# Side-chain replacements in a nanobody against a molybdopterin synthase sulfur carrier subunit

The surface this nanobody covers is a helix and the neighbouring loops of the molybdopterin synthase sulfur carrier subunit from Chloroflexota. It mixes small nonpolar patches, charged side chains and exposed backbone. Every structure and outcome here is a computed prediction, with no laboratory measurement behind it.

Target: MDDNPQPAERKITMPILRVPTLLKYYLNGQTEVSVRGQTVAETLSDLTQQYPAIQTHLFDSSGKIRRHINLFLNAENIRDLNGLETPVSENDVIKVLPSVTGG

Starting nanobody, the first lead: QVQLVESGGGLVQPGGSLRLSCAASGSISSFRYVGWYRQAPGEQRESVASMYNSETPSYADSVKGRFTISRDNAKNTVALQMNSLKPEDTAVYYCHAWRSDRVSLLPYWGQGTQVTVSS

Folding the sequences together gives this model.
């Protein structure tokens, strides 16, 4: 008996990337944007192509993510996962959060 | 220093085909991501086709079934085969590549090549 599961159609939802209010200026006033990508690195690459001005606020001139920036995949800091190589699914939220200076 | 240079753009009639090529002046085999983006006048740049290293290519819905991205590490090139071209495909096409590790993202962009689909 074939109880067909949901149609094979894959909902093409894109991960959502959130930034703190201090960075929304570089996203045309938005704090959430849809991004493409299967890893955190891919989603950040897509973000900087949609909104080039944010690039220098996330990465230094050598391409390294800035030390005062923390990236979370849902509730997990990617530092505790695979860093920028951490896999991202279509229902995930990537959060850009400032770190606390001094500790 | 890696540079990406696109070629193969031009003027073509609707229904025609073009093959874009992106040559790297350094080794492209170390890039984990390659892709093609396009930007029409007055519009935001959009992803057209991409491939992450060993994974299946991804395509924008508007080009799916008509465009094919491919990578030739021996020739150090990335290509975009564009078939069944429509006026809506008119844009500047950009080659894009990047590599990453756990903490770094190193993007590279070409200068762009114009594709015009018109009678």
């Amino acid at each position: 008996m074939d109880d067909n599961p949901q149609p094979a159609e894959r909902k093409i939802t894109m991960p959502i990337l959130r930034v703190p209010t201090l960075l929304k200026y570089y996203l045309n006033g938005q704090t959430e944007v849809s991004v493409r990508g299967q890893t955190v690195a891919e989603t950040l690459s897509d973000l900087t192509q949609q909104y080039p001005a944010i690039q220098t606020h996330l990465f230094d001139s050598s391409g390294k993510i800035r030390r005062h920036i923390n990236l979370f995949l849902n509730a997990e800091n990617i530092r505790d996962l695979n860093g920028l190589e951490t896999p991202v699914s279509e229902n995930d939220v990537i959060k850009v959060l400032p770190s606390v200076t001094g500790g | 220093q890696v540079q990406l240079v696109e070629s193969g753009g031009g003027l073509v009639q609707p229904g025609g085909s073009l093959r874009l090529s992106c040559a790297a002046s350094g080794s492209i085999s170390s890039f984990r991501y390659v892709g093609w983006y396009r930007q029409a006048p007055g519009e935001q740049r959009e992803s057209v086709a991409s491939m992450y290293n060993s994974e299946t290519p991804s395509y924008a819905d508007s080009v799916k079934g008509r465009f094919t991205i491919s990578r030739d590490n021996a020739k150090n090139t990335v290509a975009l085969q564009m078939n069944s071209l429509k006026p809506e495909d008119t844009a500047v096409y950009y080659c894009h590549a990047w590599r990453s590790d756990r903490v770094s993202l190193l993007p590279y962009w070409g200068q762009g090549t114009q594709v015009t689909v018109s009678s």

Numbering is sequential along each chain, not an antibody scheme. Replacements are always in the binder, and each mutant is compared with the current lead.

## p.Arg32Lys

Arg32 in CDR1 forms a salt bridge with target Glu85. With lysine, predicted affinity rises, and this mutant becomes the current lead. The bridge persists, and binder Tyr52 gains packing on target Arg10, although binder His96 loses its hydrogen bond to target Gln49. Either cation suits the glutamate; the contacts leave lysine's advantage unclear.

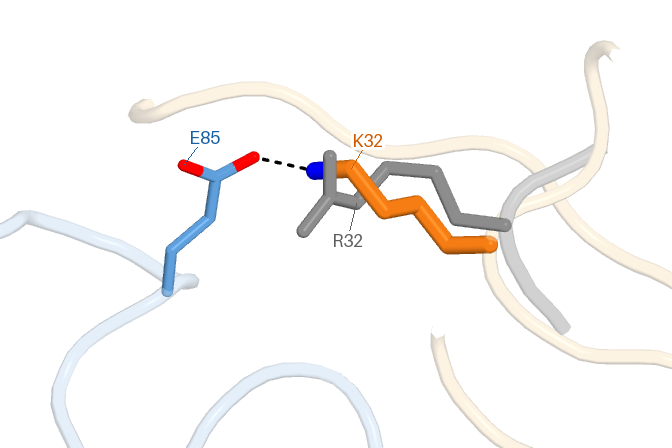
p.Arg32Lys beside Glu85, with the old side chain gray, the new one orange and target residues blue. Throughout, dashed lines are the polar contacts of just the one model drawn; the text goes by what most predictions agree on, which may be fewer bonds.

## p.Thr56Gln and p.Leu105Met

Thr56 in CDR2 rests on target Glu9, and Leu105 in CDR3 on target Ala41, Ser45 and Phe59. Predicted affinity holds steady, so the lead stands. Gln56 only grazes the target, while Met105 keeps leucine's contacts and adds target Leu44. The patch apparently accepts another hydrophobic chain of similar size.

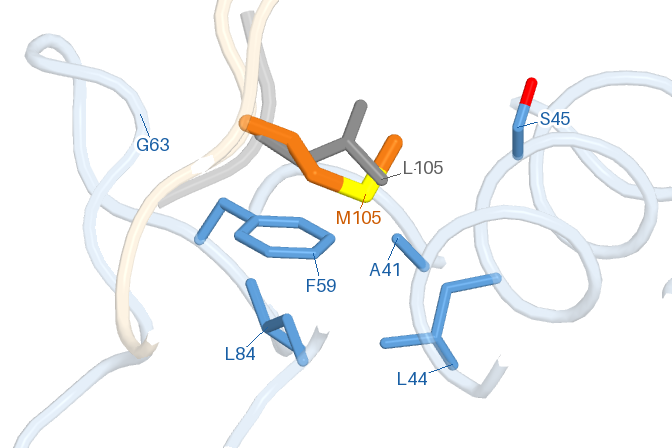
p.Leu105Met among target Ala41, Leu44, Ser45 and Phe59.

## p.Tyr52Gly and p.Leu106Pro

Tyr52 in CDR2 lies against target Arg10 and Thr39, hydrogen-bonding to the latter; Leu106 skims target Ser62 and Gly63. Predicted affinity falls sharply, and no reliable pose emerges. Glycine removes the ring and proline constrains the CDR3 backbone, so either could be responsible.

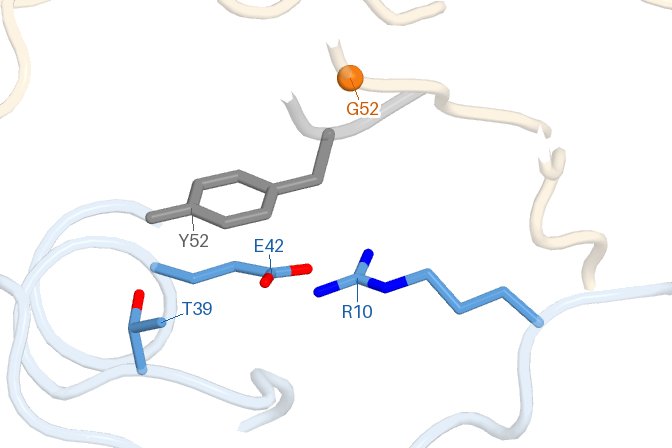
p.Tyr52Gly, overlaid on the earlier pose, with target Arg10, Thr39 and Glu42.

## p.Tyr52Phe and p.Ser104Ala

This mutant removes hydroxyls from Tyr52, the partner of target Thr39, and Ser104, which brushes target Gly63, Lys64 and Leu84. Predicted affinity falls. The pose is uncertain, but the ring alone may be insufficient at 52, or serine may support CDR3.

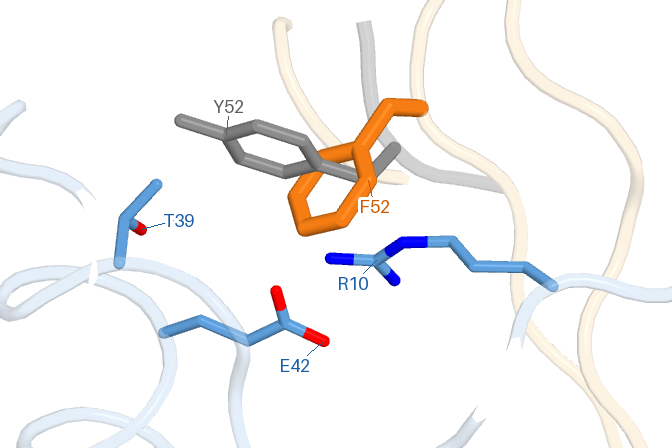
p.Tyr52Phe, overlaid on the earlier pose, with target Arg10, Thr39 and Glu42.

## p.Tyr59Trp and p.Ser100Thr

Binder Tyr59 leans on target Glu9, while Ser100 lightly touches target Ala41 and Glu85. The pair brings a steep fall in predicted affinity, with no dependable placement. Both replacements add bulk, so crowding is possible at either site.

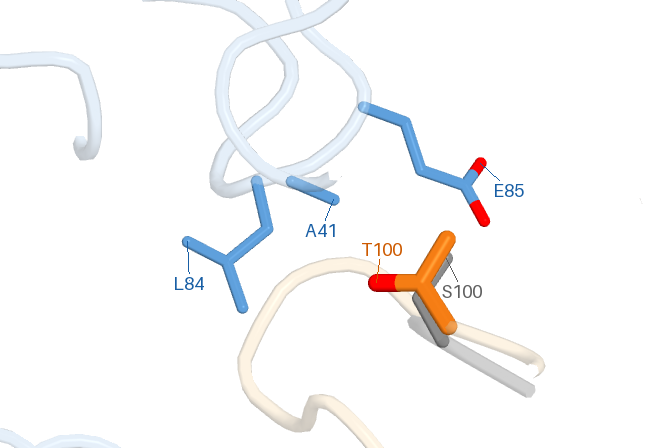
p.Ser100Thr near target Ala41, Leu84 and Glu85.

## p.Tyr52Gln and p.Val103Trp

Tyr52 contacts target Arg10 and Thr39; Val103 packs against target Lys64 and pairs with the backbone of target Ile65. Predicted affinity falls. In a shifted pose, Gln52 meets target Glu42, and Trp103 keeps the backbone bond but lies on target Arg79 and Gly83. Binder Trp98 loses target Ala41, suggesting that the new packing comes at a cost nearby.

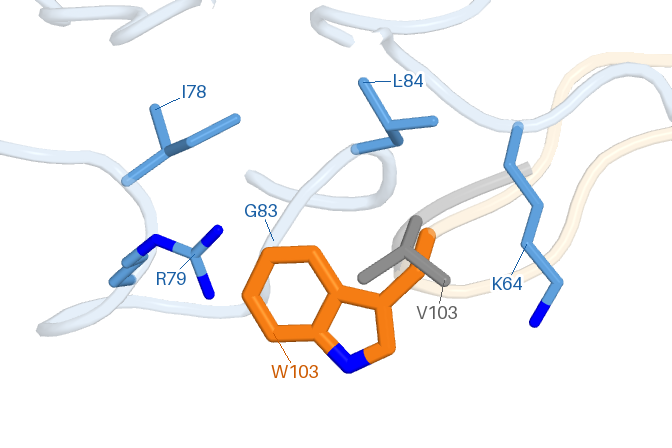
p.Val103Trp with target Lys64, Arg79 and Gly83.

## p.Tyr33Phe

Tyr33 in CDR1 just reaches target Glu42. Predicted affinity is essentially unchanged, and the lead stays. Phe33 makes no lasting contact, so the hydroxyl probably contributes little.

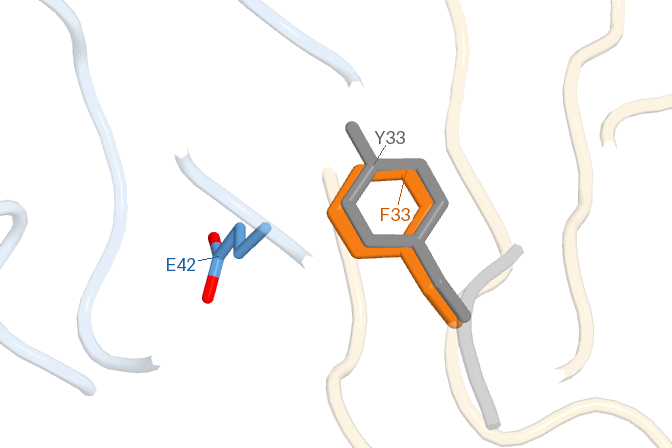
p.Tyr33Phe near target Glu42.

## p.Trp98His and p.Arg102Val

Trp98 covers target Ala41, Glu42 and Ser45, hydrogen-bonding to the serine. Arg102 bonds to the backbone of target Arg79, Leu81 and Leu84 and rests on target Asn82 and Gly83. Predicted affinity falls a long way, leaving no trustworthy pose. Histidine covers less helix, and valine has no side-chain hydrogen-bond donors; either loss could suffice.

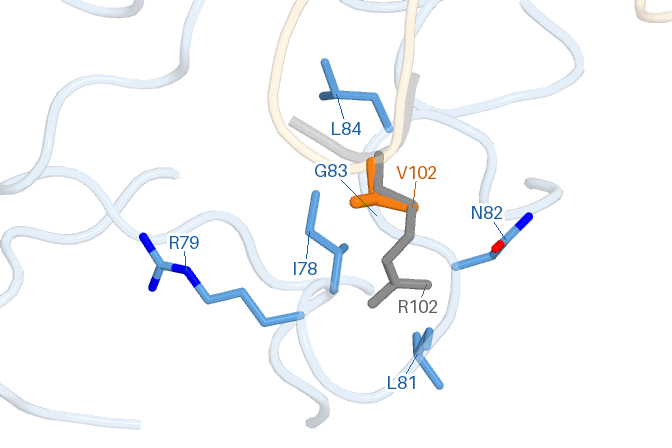
p.Arg102Val beside target Arg79, Leu81, Asn82, Gly83 and Leu84.

## p.Ser58Gln and p.Leu105Ile

Ser58 grazes target Arg10 and Ile12, and Leu105 sits on target Ala41, Ser45 and Phe59. There is no appreciable change in predicted affinity, and neither replacement is kept. Gln58 hydrogen-bonds to target Arg36, while Ile105 retains Ala41 and Phe59 but not Ser45. Contacts lost by binder Tyr52, Thr56 and His96 may offset the new bond.

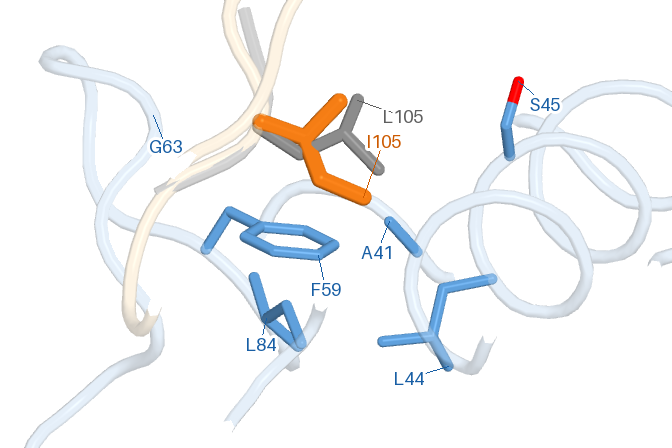
p.Leu105Ile among target Ala41, Ser45 and Phe59.

## p.Trp98Asn and p.Ser100Asn

Trp98 spans the target helix, with Ser100 alongside near target Ala41 and Glu85. Predicted affinity falls heavily, and the complex cannot be placed with confidence. Asparagine, like histidine, lacks tryptophan's broad face, though position 100 may share the blame.

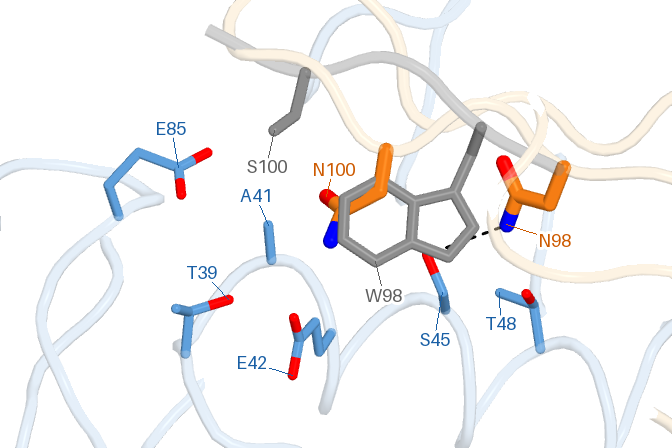
p.Trp98Asn and p.Ser100Asn with target Ala41, Glu42, Ser45 and Glu85.

## p.Ser58Asn

Ser58 makes only glancing contact with target Arg10 and Ile12. Predicted affinity stays level, as does the choice of lead. Asn58 packs on Arg10 while binder Tyr52 loses that contact, apparently an even exchange.

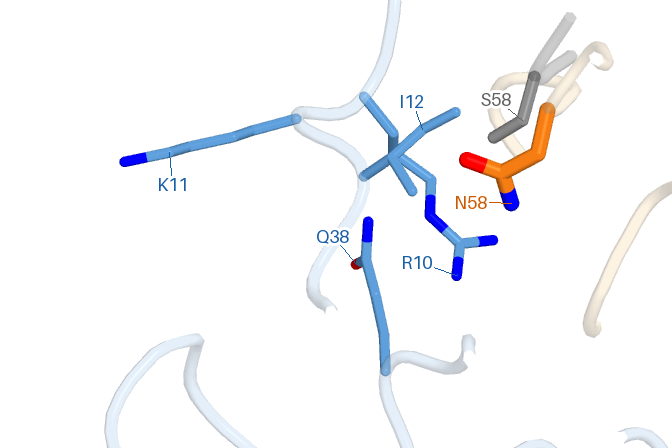
p.Ser58Asn near target Arg10 and Ile12.

## p.Val103Tyr and p.Ser104Leu

Val103 lies along target Lys64 and Ile65, and Ser104 skirts the same loop. Predicted affinity falls with this pair. No firm pose results, but larger side chains may hinder the close approach that backbone pairing needs.

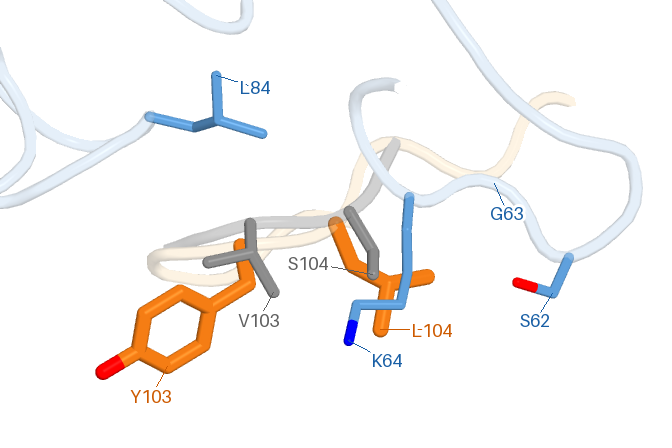
p.Val103Tyr and p.Ser104Leu with target Ser62, Gly63, Lys64 and Leu84.

## p.Leu105Ile and p.Pro107His

Leu105 occupies the patch at target Ala41, Ser45 and Phe59; Pro107 hardly reaches target Gln55. Predicted affinity rises, and both replacements enter the current lead. The pose shifts, with Ile105 on Ala41 and Phe59 and His107 brushing Ser45. Binder Lys32 trades its salt bridge for a hydrogen bond to target Thr39, and binder Tyr37 bonds to target Gln49. Isoleucine brought no gain alongside Gln58, which hints at a role for histidine without isolating it.

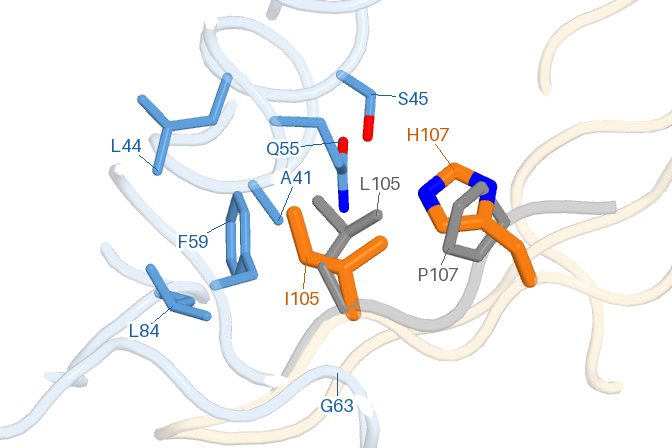
p.Leu105Ile and p.Pro107His with target Ala41, Ser45, Gln55 and Phe59.

## p.Ser54Asp and p.Pro57Thr

Neither Ser54 nor Pro57 in CDR2 touches the target consistently. Predicted affinity rises, making this mutant the current lead. Asp54 forms a salt bridge with target Arg10, and Thr57 pairs with the backbone of target Ala8 and Arg10. Binder Thr56 also engages both, though the new bonds from binder Lys32 and Tyr37 disappear. Complementary charge and a backbone NH, which proline lacks, plausibly act together.

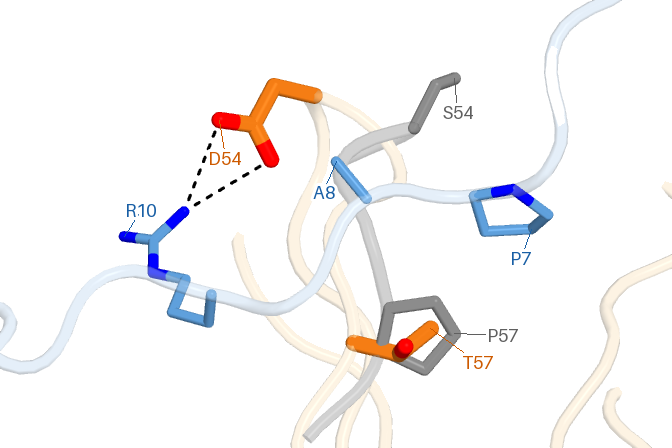
p.Ser54Asp and p.Pro57Thr with target Pro7, Ala8 and Arg10, the old binder overlaid on the new pose.

## p.Tyr52Arg and p.Ser100Arg

Tyr52 now packs on target Arg10 and Glu42, while Ser100 remains near target Ala41 and Glu85. Predicted affinity falls steeply, without a credible pose. Arg52 might repel the target's arginine, and Arg100 might not fit.

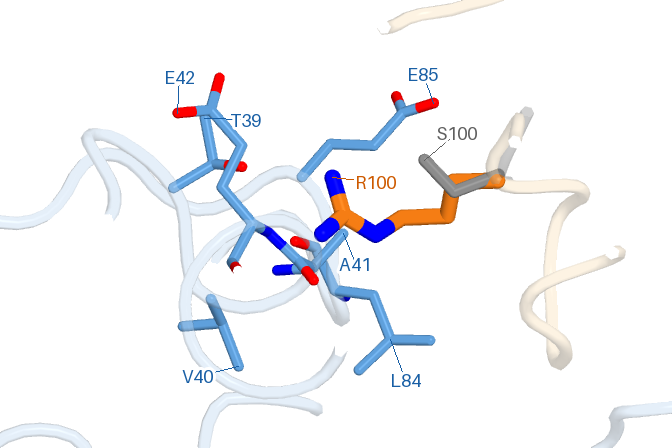
p.Ser100Arg, overlaid on the earlier pose, with target Ala41, Glu42 and Glu85.

## p.Thr56Asp and p.Ser100Met

Thr56 packs on target Ala8 and Arg10 and hydrogen-bonds to the latter; Ser100 touches the target only lightly. The fall in predicted affinity is large, and the pose unresolved. Each replacement of Ser100 has been bulkier, suggesting limited room, although none is tested alone.

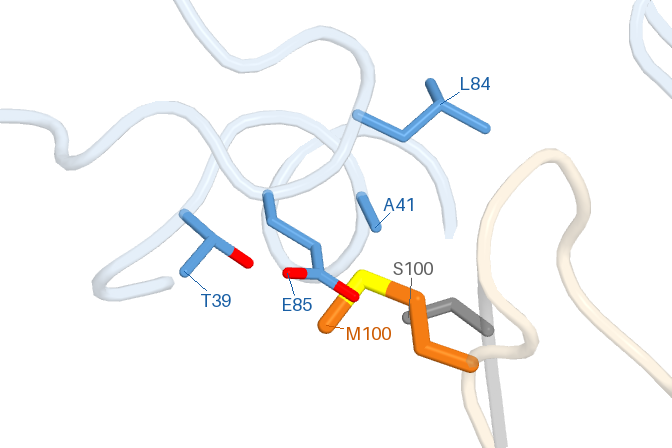
p.Ser100Met near target Thr39, Ala41, Leu84 and Glu85.

## p.Tyr52Asn and p.Asp101Lys

Tyr52 rests on target Arg10 and Glu42, and Asp101 grazes target Leu84 and Glu85. Predicted affinity falls markedly. Lys101 remains peripheral, but Asn52 loses steady contact, and the bonds from binder Asp54 and Thr56 to target Arg10 vanish. Tyrosine may help position that arginine, though the charge reversal could also matter.

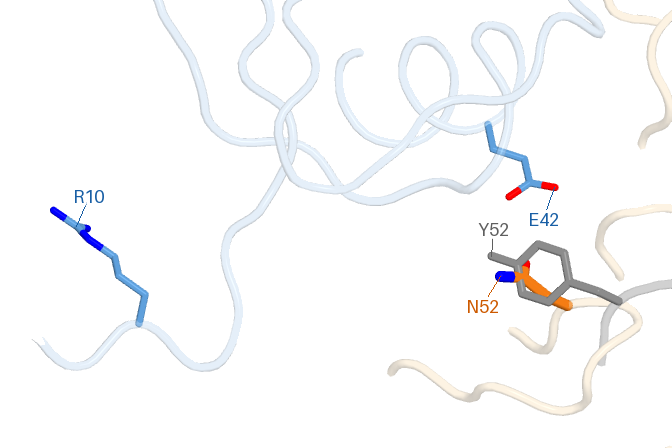
p.Tyr52Asn with target Arg10 and Glu42.

## p.Thr56Ile and p.Ile105Val

Thr56 engages target Ala8 and Arg10, while Ile105 contacts target Ala41, Phe59 and Leu84. Here predicted affinity falls far below the lead's. Ile56 takes over backbone pairing from binder Thr57, the Asp54 salt bridge breaks, and Val105 loses Leu84. A slipped CDR2 register, an underfilled patch or both may explain the result.

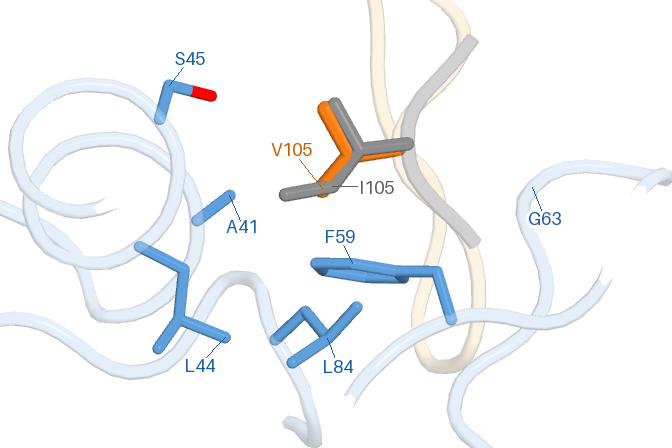
p.Ile105Val among target Ala41, Phe59 and Leu84.

## The final design

The best design carries p.Arg32Lys, p.Ser54Asp, p.Pro57Thr, p.Leu105Ile and p.Pro107His. Its predicted affinity is far above the starting nanobody's, and its interface is modelled with confidence.

Final sequence: QVQLVESGGGLVQPGGSLRLSCAASGSISSFKYVGWYRQAPGEQRESVASMYNDETTSYADSVKGRFTISRDNAKNTVALQMNSLKPEDTAVYYCHAWRSDRVSILHYWGQGTQVTVSS

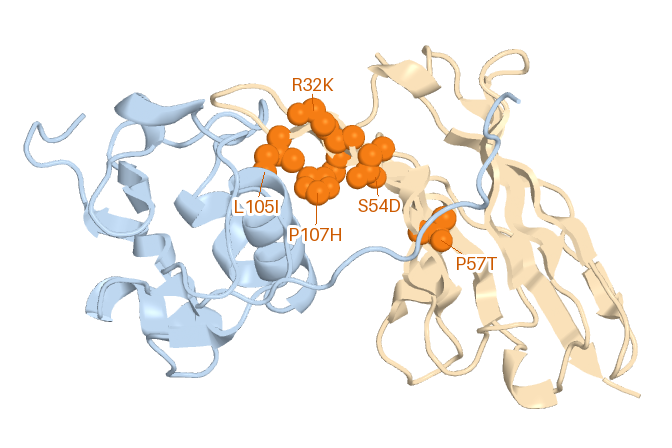
The final complex, with the target pale blue, the binder pale orange and replaced side chains as orange spheres.

## What this target wants from a binder

In CDR3, the predictions favor broad, aromatic Trp98 on the target helix, Arg102 donating hydrogen bonds around target Arg79 to Leu84, and compact Val103 pairing with target Ile65. Position 105 suits a leucine-sized hydrophobe against target Ala41 and Phe59, with its backbone bonded to target Gly63. Binder His107 rests on target Ser45, and binder Tyr37 on target Gln49.

In CDR2, they favor Tyr52, acidic Asp54 and hydrogen-bonding Thr56 around target Arg10, with Thr57 offering its backbone. Positive charge complements the target's glutamates: binder Lys32 meets target Glu85 in the final model, and binder Lys64 meets target Glu9.

The predictions discourage replacing Tyr52, Trp98 or Arg102, enlarging Ser100 or Val103, and disturbing Thr56 once it engages the target's arginine. These cautions all come from paired replacements, so individual contributions remain inferred.